# Design review: a nanobody against a Shewanella GIY-YIG protein

## The starting design and how it sat

The target was a GIY-YIG domain-containing protein from Shewanella, and the binder was a nanobody (VHH). All structures and effects on binding described here were computed, not measured.

Target sequence: MTTSKKPAIVASAWFLYMVKCHNGHLYTGVTTDVSRRFAEHQAGGVKAAKFLKGKGPLTLVYQESQPDRSRALKREIAVKKLTRKQKLAMIASYENAQAKAT

Starting nanobody: EVQLVESGGGVVQPGGSLRLSCAASGFTISSYNMAWYRQAAGIERELIASIDVVGNATYVDSVKGRFTISRDNSENTMYLQMNSLRAEDTGLYYCARMAFTEYGYTYWGQGTLVTVSS

Predicted complex (target, then binder):
């Protein structure tokens, strides 16, 4: 007979995220601080991604944790190859998880 | 409550195969990014395979072509099929439910031991 154990909990340091442009296009990026990076994109200055400049209003629509930079970069490549339908399914799962957390 | 229970570990000869299972409760496994980590003695845990909500799997180079991550949504269980096992695959294997936000947590099971020895 095995006893059930509560899982250990670890905060993540790297993230993949997606931003939705005004026209509905999706941008994928990686960062250590999603709130800061998204604010940089919204501000539209020298730190904003070229793809996102002039495409506001922007919406942060997805994020997921990654264990380190190398894994985040590999995940970014993989996500960029997904279809729009697949990306929207990821966003829906994220939104559902956020609603349950509140 | 979130629970993750790994099983299927054991002792196997080089070149052998094992299938690890991760039974999940307290959440729907297909709604989260799930992963397998491996920890050899004296080394930090290493993410070796992951599967996202749309079924896309990724692997580290050292296991690519030998290991396959999968899930069975009807049984709320994730698997790791390990083929062509090598001595360097020896370690404690953990399943994990990955966090979505910077304010969330990655949840881990207790681990299952895999020993590859002749």
């Amino acid at each position: 007979m095995t006893t059930s154990k509560k899982p250990a909990i670890v905060a993540s340091a790297w993230f993949l995220y997606m931003v939705k442009c005004h026209n509905g296009h999706l941008y994928t990026g990686v960062t250590t601080d999603v709130s800061r990076r998204f604010a940089e994109h919204q501000a539209g200055g020298v730190k904003a991604a070229k793809f996102l400049k002039g495409k506001g209003p922007l919406t942060l629509v997805y994020q997921e944790s990654q264990p380190d930079r190398s894994r985040a970069l590999k995940r970014e490549i993989a996500v960029k190859k997904l279809t729009r339908k697949q990306k929207l399914a990821m966003i829906a799962s994220y939104e559902n998880a956020q609603a349950k957390a509140t | 409550e979130v629970q993750l229970v790994e099983s299927g570990g054991g002792v196997v000869q080089p070149g052998g195969s094992l299938r690890l299972s991760c039974a999940a409760s307290g959440f729907t496994i297909s709604s989260y990014n799930m992963a397998w980590y491996r920890q050899a003695a004296g080394i930090e845990r290493e993410l070796i395979a992951s599967i996202d909500v749309v079924g896309n799997a990724t692997y580290v180079d050292s296991v690519k072509g030998r290991f396959t991550i999968s899930r069975d949504n009807s049984e709320n269980t994730m698997y790791l099929q390990m083929n062509s096992l090598r001595a360097e695959d020896t370690g404690l294997y953990y399943c994990a439910r990955m966090a979505f936000t910077e304010y969330g947590y990655t949840y881990w099971g207790q681990g299952t031991l895999v020993t590859v020895s002749s």

Residues are numbered sequentially along each chain, not by an antibody scheme.

In the starting model, CDR2 lay against the target's helices, with binder Asp52 at target Arg75 and binder Val53 and Val54 on target Met90. CDR3 made backbone hydrogen bonds to the target strand carrying Glu64 and Ser65, and reached toward the N-terminal segment. In CDR1, Asn33 hydrogen-bonded to target Tyr62 and Glu64, while framework Leu47 rested on target Pro67 and Arg71. Each design below introduced one nanobody mutation into the best design so far.

## CDR2 and the tip of CDR3

Asp52Glu lengthened the CDR2 side chain that lay against target Arg75 and formed a salt bridge with it. Computed binding went down sharply. The variant could not be placed reliably on the target. Since the charge was preserved, the extra methylene probably spoiled the geometry of the ion pair.

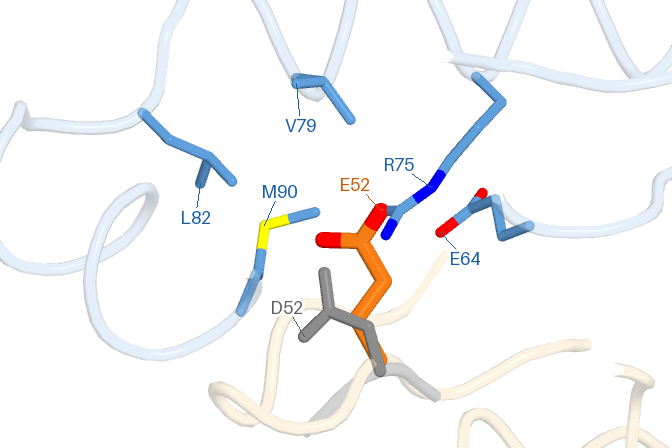
Asp52Glu overlaid on the earlier pose, with the old side chain in gray, the new one in orange and target residues, including Arg75 and Leu82, in blue. In every panel, a dashed line is a polar contact in that particular model; only those that persist from model to model count as bonds in the text.

Val53Tyr put an aromatic ring where valine had touched target Met90 and Ser93. Predicted affinity was far lower than for the starting design. No dependable binding mode emerged, perhaps because this helix face leaves little room for a ring.

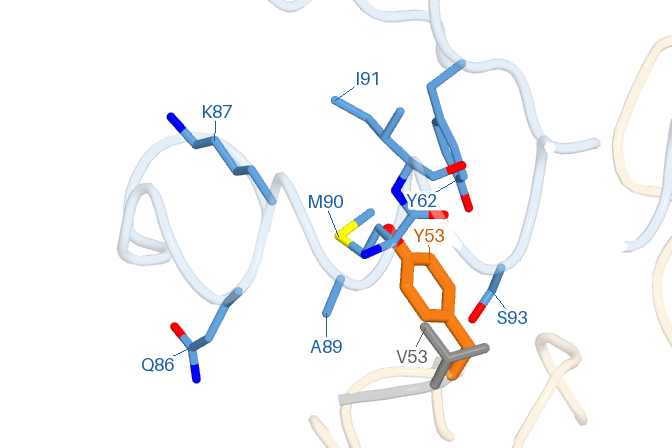
Val53Tyr superimposed on the earlier pose, near target Met90 and Ser93.

Glu102Pro replaced a CDR3 glutamate that contacted target Phe15 and hydrogen-bonded to Ser35 and the Val34 backbone, close to the like charge of Asp33. The mutation was predicted to boost binding and was carried forward. The pose shifted, and proline settled against target Ile9 and Phe15, with a backbone hydrogen bond to Ile9. Binder Leu4 and Gly104 gained backbone bonds to target Thr3 and Ala8, respectively, although binder Leu47 lost its bond to Arg71. Proline plausibly removed a repulsion while stiffening the loop and offering a nonpolar surface.

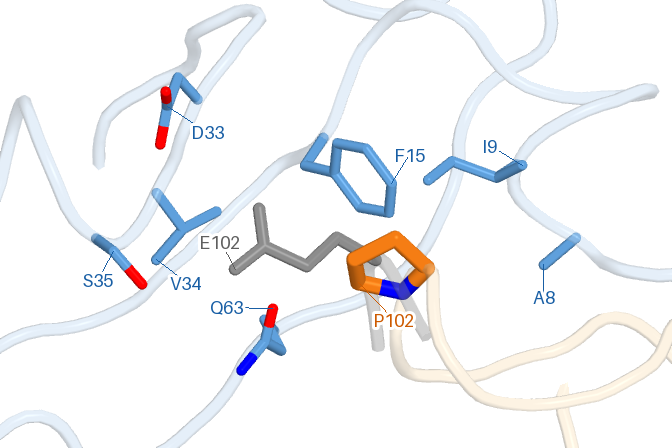
Glu102Pro with target Ile9, Phe15, Asp33 and Ser35.

Val53Lys, made in the Pro102 design, brought a long, charged side chain to valine's place beside target Met90 and Ser93. This design underperformed badly in silico. Its placement was uncertain, as with tyrosine, suggesting that the site prefers something compact and nonpolar.

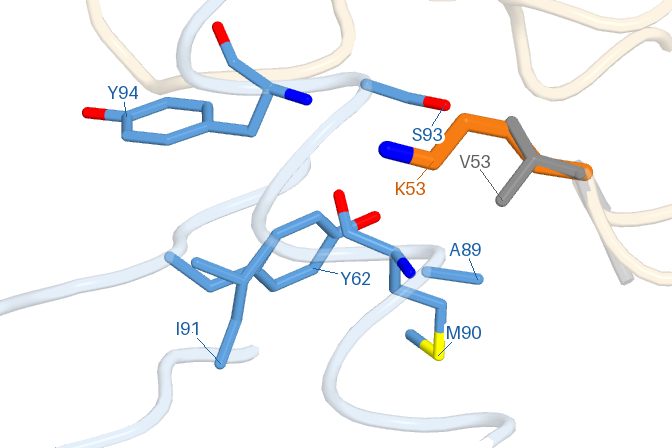
Val53Lys laid onto the earlier pose, beside target Met90, Ser93 and Tyr94.

## The N-terminal segment and Arg75 of the target

Tyr107Pro removed a CDR3 ring that rested on target Thr3 and Lys5. The result was far inferior by the score to the best design so far. Proline made no lasting contact, and the backbone bonds from binder Leu4 to target Thr3 and binder Gly104 to target Ala8 disappeared. The tyrosine may help hold the target's N-terminal segment alongside the nanobody.

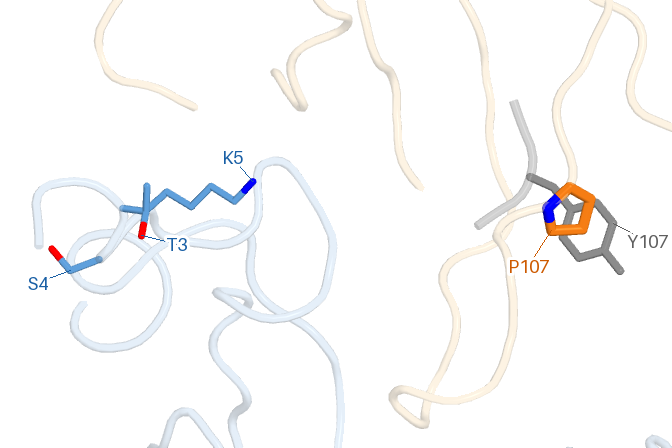
Tyr107Pro next to target Thr3, Ser4 and Lys5.

Asp52Glu was also made with Pro102 present, where aspartate still paired with target Arg75. Predicted affinity was again much lower. The model offered no trustworthy pose, so the altered CDR3 apparently did not relax the length requirement here.

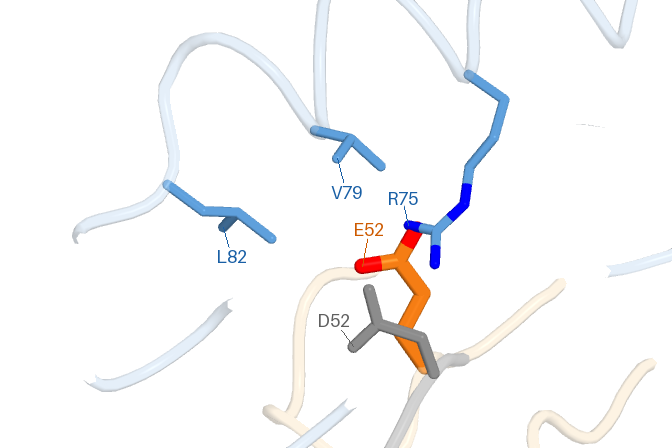
Asp52Glu overlaid on the earlier pose, with target Arg75, Val79 and Leu82.

## The central strand and its neighboring helices

Phe100Leu changed a CDR3 residue that lay among target Tyr62, Glu64, Tyr94 and Ala97 and shared a backbone hydrogen bond with Glu64. It was predicted to diminish binding greatly. Leucine retained only the Tyr94 contact. Hydrophobicity alone seemed insufficient, and the broad, flat ring was probably needed to span strand and helix.

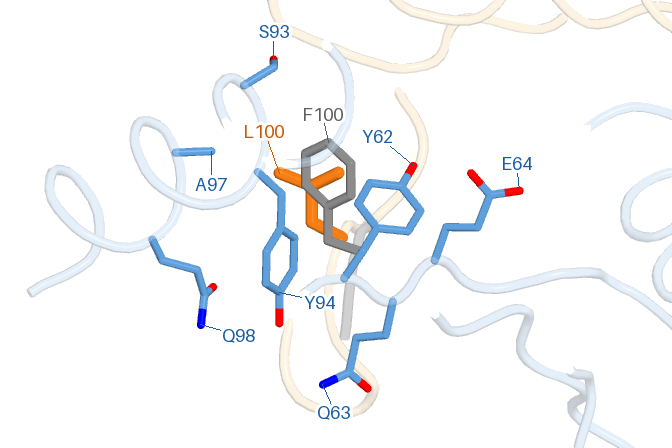
Phe100Leu among target Tyr62, Glu64, Tyr94 and Ala97.

Phe100Asn put a small amide in place of the same ring, between target Tyr62 and Tyr94. Computed binding fell steeply. No reliable complex was obtained, consistent with the loss of a large nonpolar anchor.

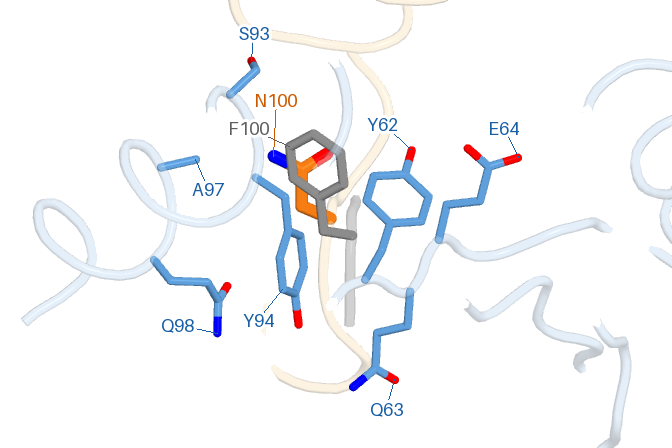
Phe100Asn with target Tyr62, Glu64, Tyr94 and Ala97.

Asp52Ser exchanged the salt-bridge partner of target Arg75 for a small, neutral hydroxyl side chain. By the score, this design was greatly inferior. Its position on the target was unresolved. Taken with the glutamate results, this suggests that both the charge and the short reach of aspartate mattered.

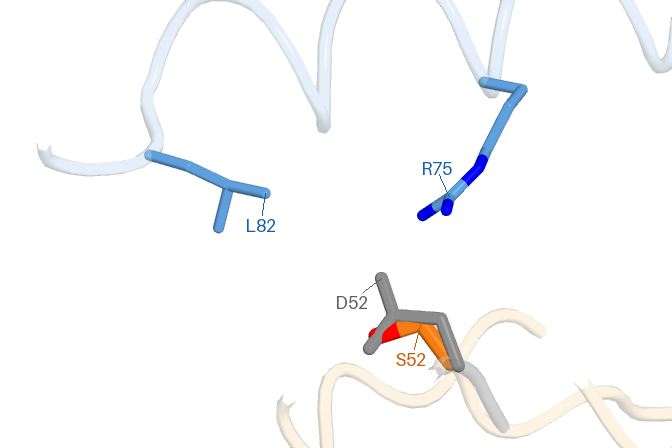
Asp52Ser superimposed on the earlier pose, near target Arg75 and Leu82.

## Along CDR3

Ala99Leu enlarged a residue that touched target Ala8 and hydrogen-bonded through its backbone to Ser65. Predicted affinity dropped far below that of the best design so far. Leucine kept those bonds and leaned on Ser65 instead of Ala8. Crowding is possible, but the contacts do not explain so large a loss.

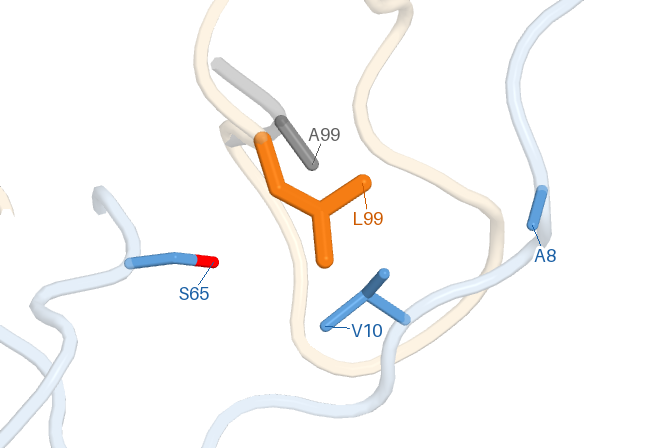
Ala99Leu beside target Ala8, Val10 and Ser65.

Tyr107Lys swapped the ring lying on target Thr3 and Lys5 for a flexible, positive side chain. The design strongly underperformed in silico. Lysine found no stable partner, binder Leu4 and Gly104 again lost their backbone bonds, and binder Tyr105 left target Pro7. Repulsion from Lys5 may have contributed, but the similar result with proline points to the missing ring.

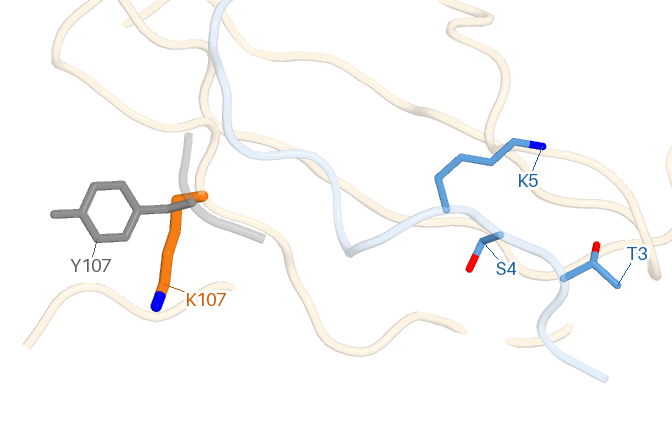
Tyr107Lys alongside target Thr3, Ser4 and Lys5.

Pro102Gly removed the ring that contacted target Ile9 and Phe15. Computed binding went down by a wide margin. Glycine only grazed target Val10 and Phe15, and binder Ala99 lost its hydrogen bonds to target Ser65. Glycine is also uncharged, so proline's advantage probably involved rigidity and packing beyond any relief of repulsion.

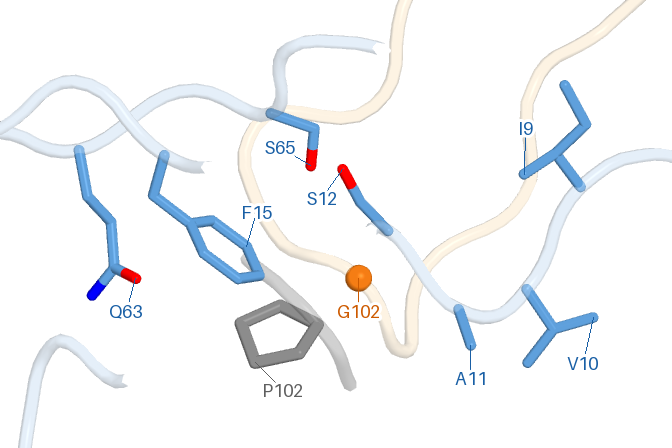
Pro102Gly with target Ile9, Val10, Phe15 and Ser65.

## The polar edges of the interface

Thr58Asp added a negative charge at a CDR2 position that had no persistent target contact. Predicted affinity was higher, and this became the best design so far, with Pro102 retained. Aspartate formed salt bridges with target Arg71 and Lys74. Lys74 also gained a hydrogen bond to the backbone of binder Tyr59, while giving up its salt bridge with binder Asp61. The carboxylate likely complemented a basic patch that threonine had left unused.

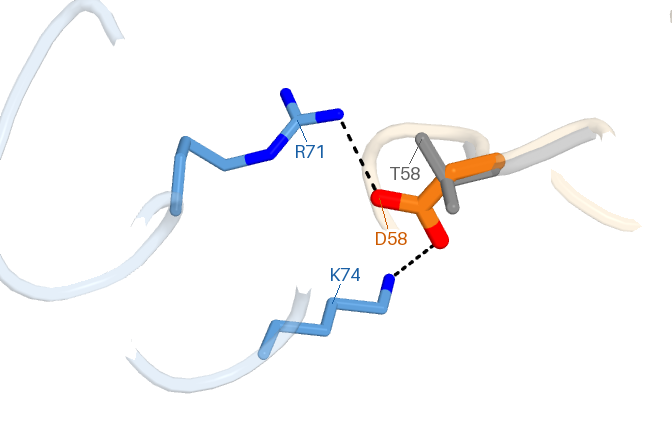
Thr58Asp near target Arg71 and Lys74.

Gly104Glu gave a side chain to the CDR3 residue whose backbone bonded to target Ala8. It outperformed the Asp58 design in silico and was kept. The Ala8 bond survived, and glutamate added a hydrogen bond to target Gln98. Binder Phe100 also picked up contact with target Glu64 and moved its backbone bond from Glu64 to Ser65. The added polar link to the helix may account for the gain.

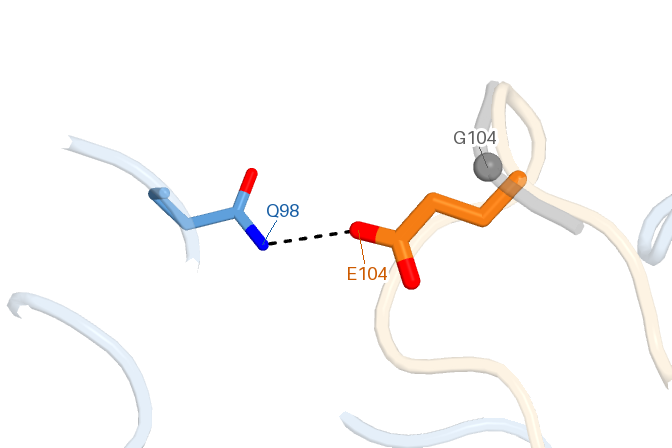
Gly104Glu and target Gln98.

Glu104Tyr then replaced that glutamate, bonded to target Ala8 and Gln98, with an aromatic residue. The mutation was predicted to diminish binding severely. Tyrosine kept the backbone bond and lay against target Gln98 and Ala101, but the hydrogen bond to Gln98 was gone. Binder Val53, Val54 and Ala99 also lost interactions, so accommodating the ring may have disturbed the wider interface.

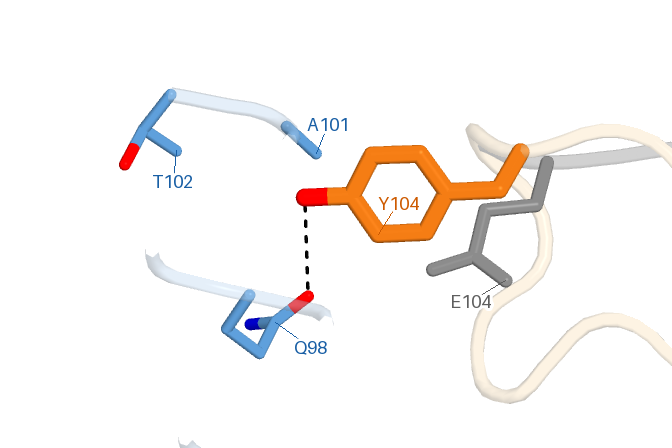
Glu104Tyr with target Gln98, Ala101 and Thr102.

Thr101His introduced an imidazole where a CDR3 threonine touched target Gln63 and Tyr94. Computed binding went down. Histidine kept both contacts, reached Gln98 and hydrogen-bonded to Tyr94. However, the pose shifted, separating binder Phe100 from target Ala97 and binder Leu47 from target Pro67, and breaking binder Leu4's bond to target Thr3. These losses probably outweighed the local gains.

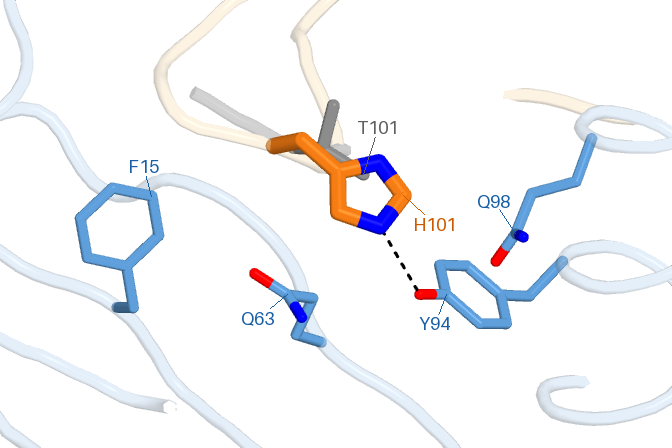
Thr101His among target Phe15, Gln63, Tyr94 and Gln98.

Tyr59Phe removed the hydroxyl from a CDR2 residue whose backbone hydrogen-bonded to target Lys74. Predicted affinity was essentially unchanged, and Tyr59 stayed. The bond persisted with phenylalanine, suggesting that the hydroxyl contributed little. A backbone bond between binder Pro102 and target Ile9 reappeared without evident benefit.

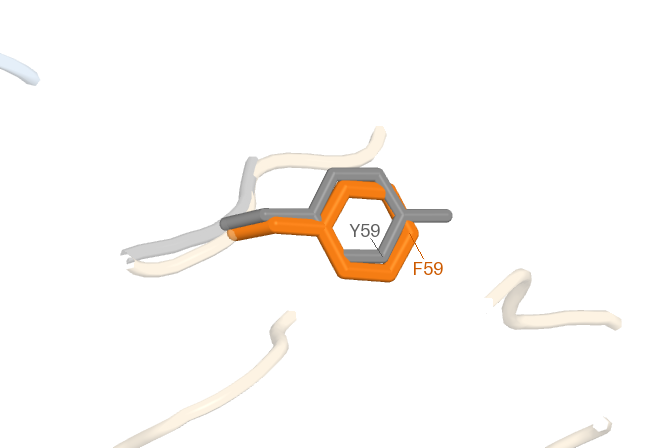
Tyr59Phe, with no target residue close enough to be drawn.

## The interface as a whole

The best design overall combined Thr58Asp, Glu102Pro and Gly104Glu. It was far superior to the starting design by the score, and its interface was modelled with confidence.

Its sequence: EVQLVESGGGVVQPGGSLRLSCAASGFTISSYNMAWYRQAAGIERELIASIDVVGNADYVDSVKGRFTISRDNSENTMYLQMNSLRAEDTGLYYCARMAFTPYEYTYWGQGTLVTVSS

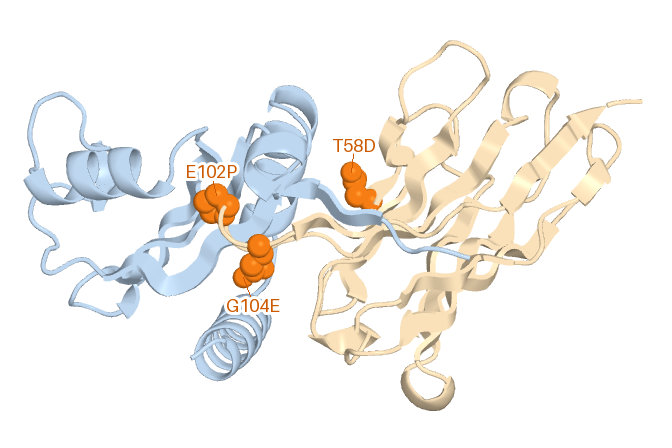
The whole final complex, with the target in pale blue, the binder in pale orange and the side chains that differ from the start as orange spheres.

On the target's helices, the predictions favor short acidic side chains facing basic ones, with binder Asp52 at target Arg75 and binder Asp58 at target Lys74. They also favor a compact, nonpolar residue at binder position 53, against target Met90. Binder position 59 acted through its backbone and accepted tyrosine or phenylalanine.

In CDR3, they favor a small Ala99 beside the target strand, an aromatic Phe100 spanning strand and helix, and a modestly sized Thr101. Further along the loop, a rigid Pro102 suits target Ile9 and Phe15, Glu104 supplies a hydrogen bond to target Gln98, and the Tyr107 ring supports the target's N-terminal segment.

The predictions argue against lengthening or neutralizing binder Asp52, adding bulk at positions 53, 99 or 101, placing tyrosine at 104, and replacing the rings at 100, 102 or 107. New local contacts are best weighed against what they cost elsewhere, particularly the backbone hydrogen bonds along the target's strands.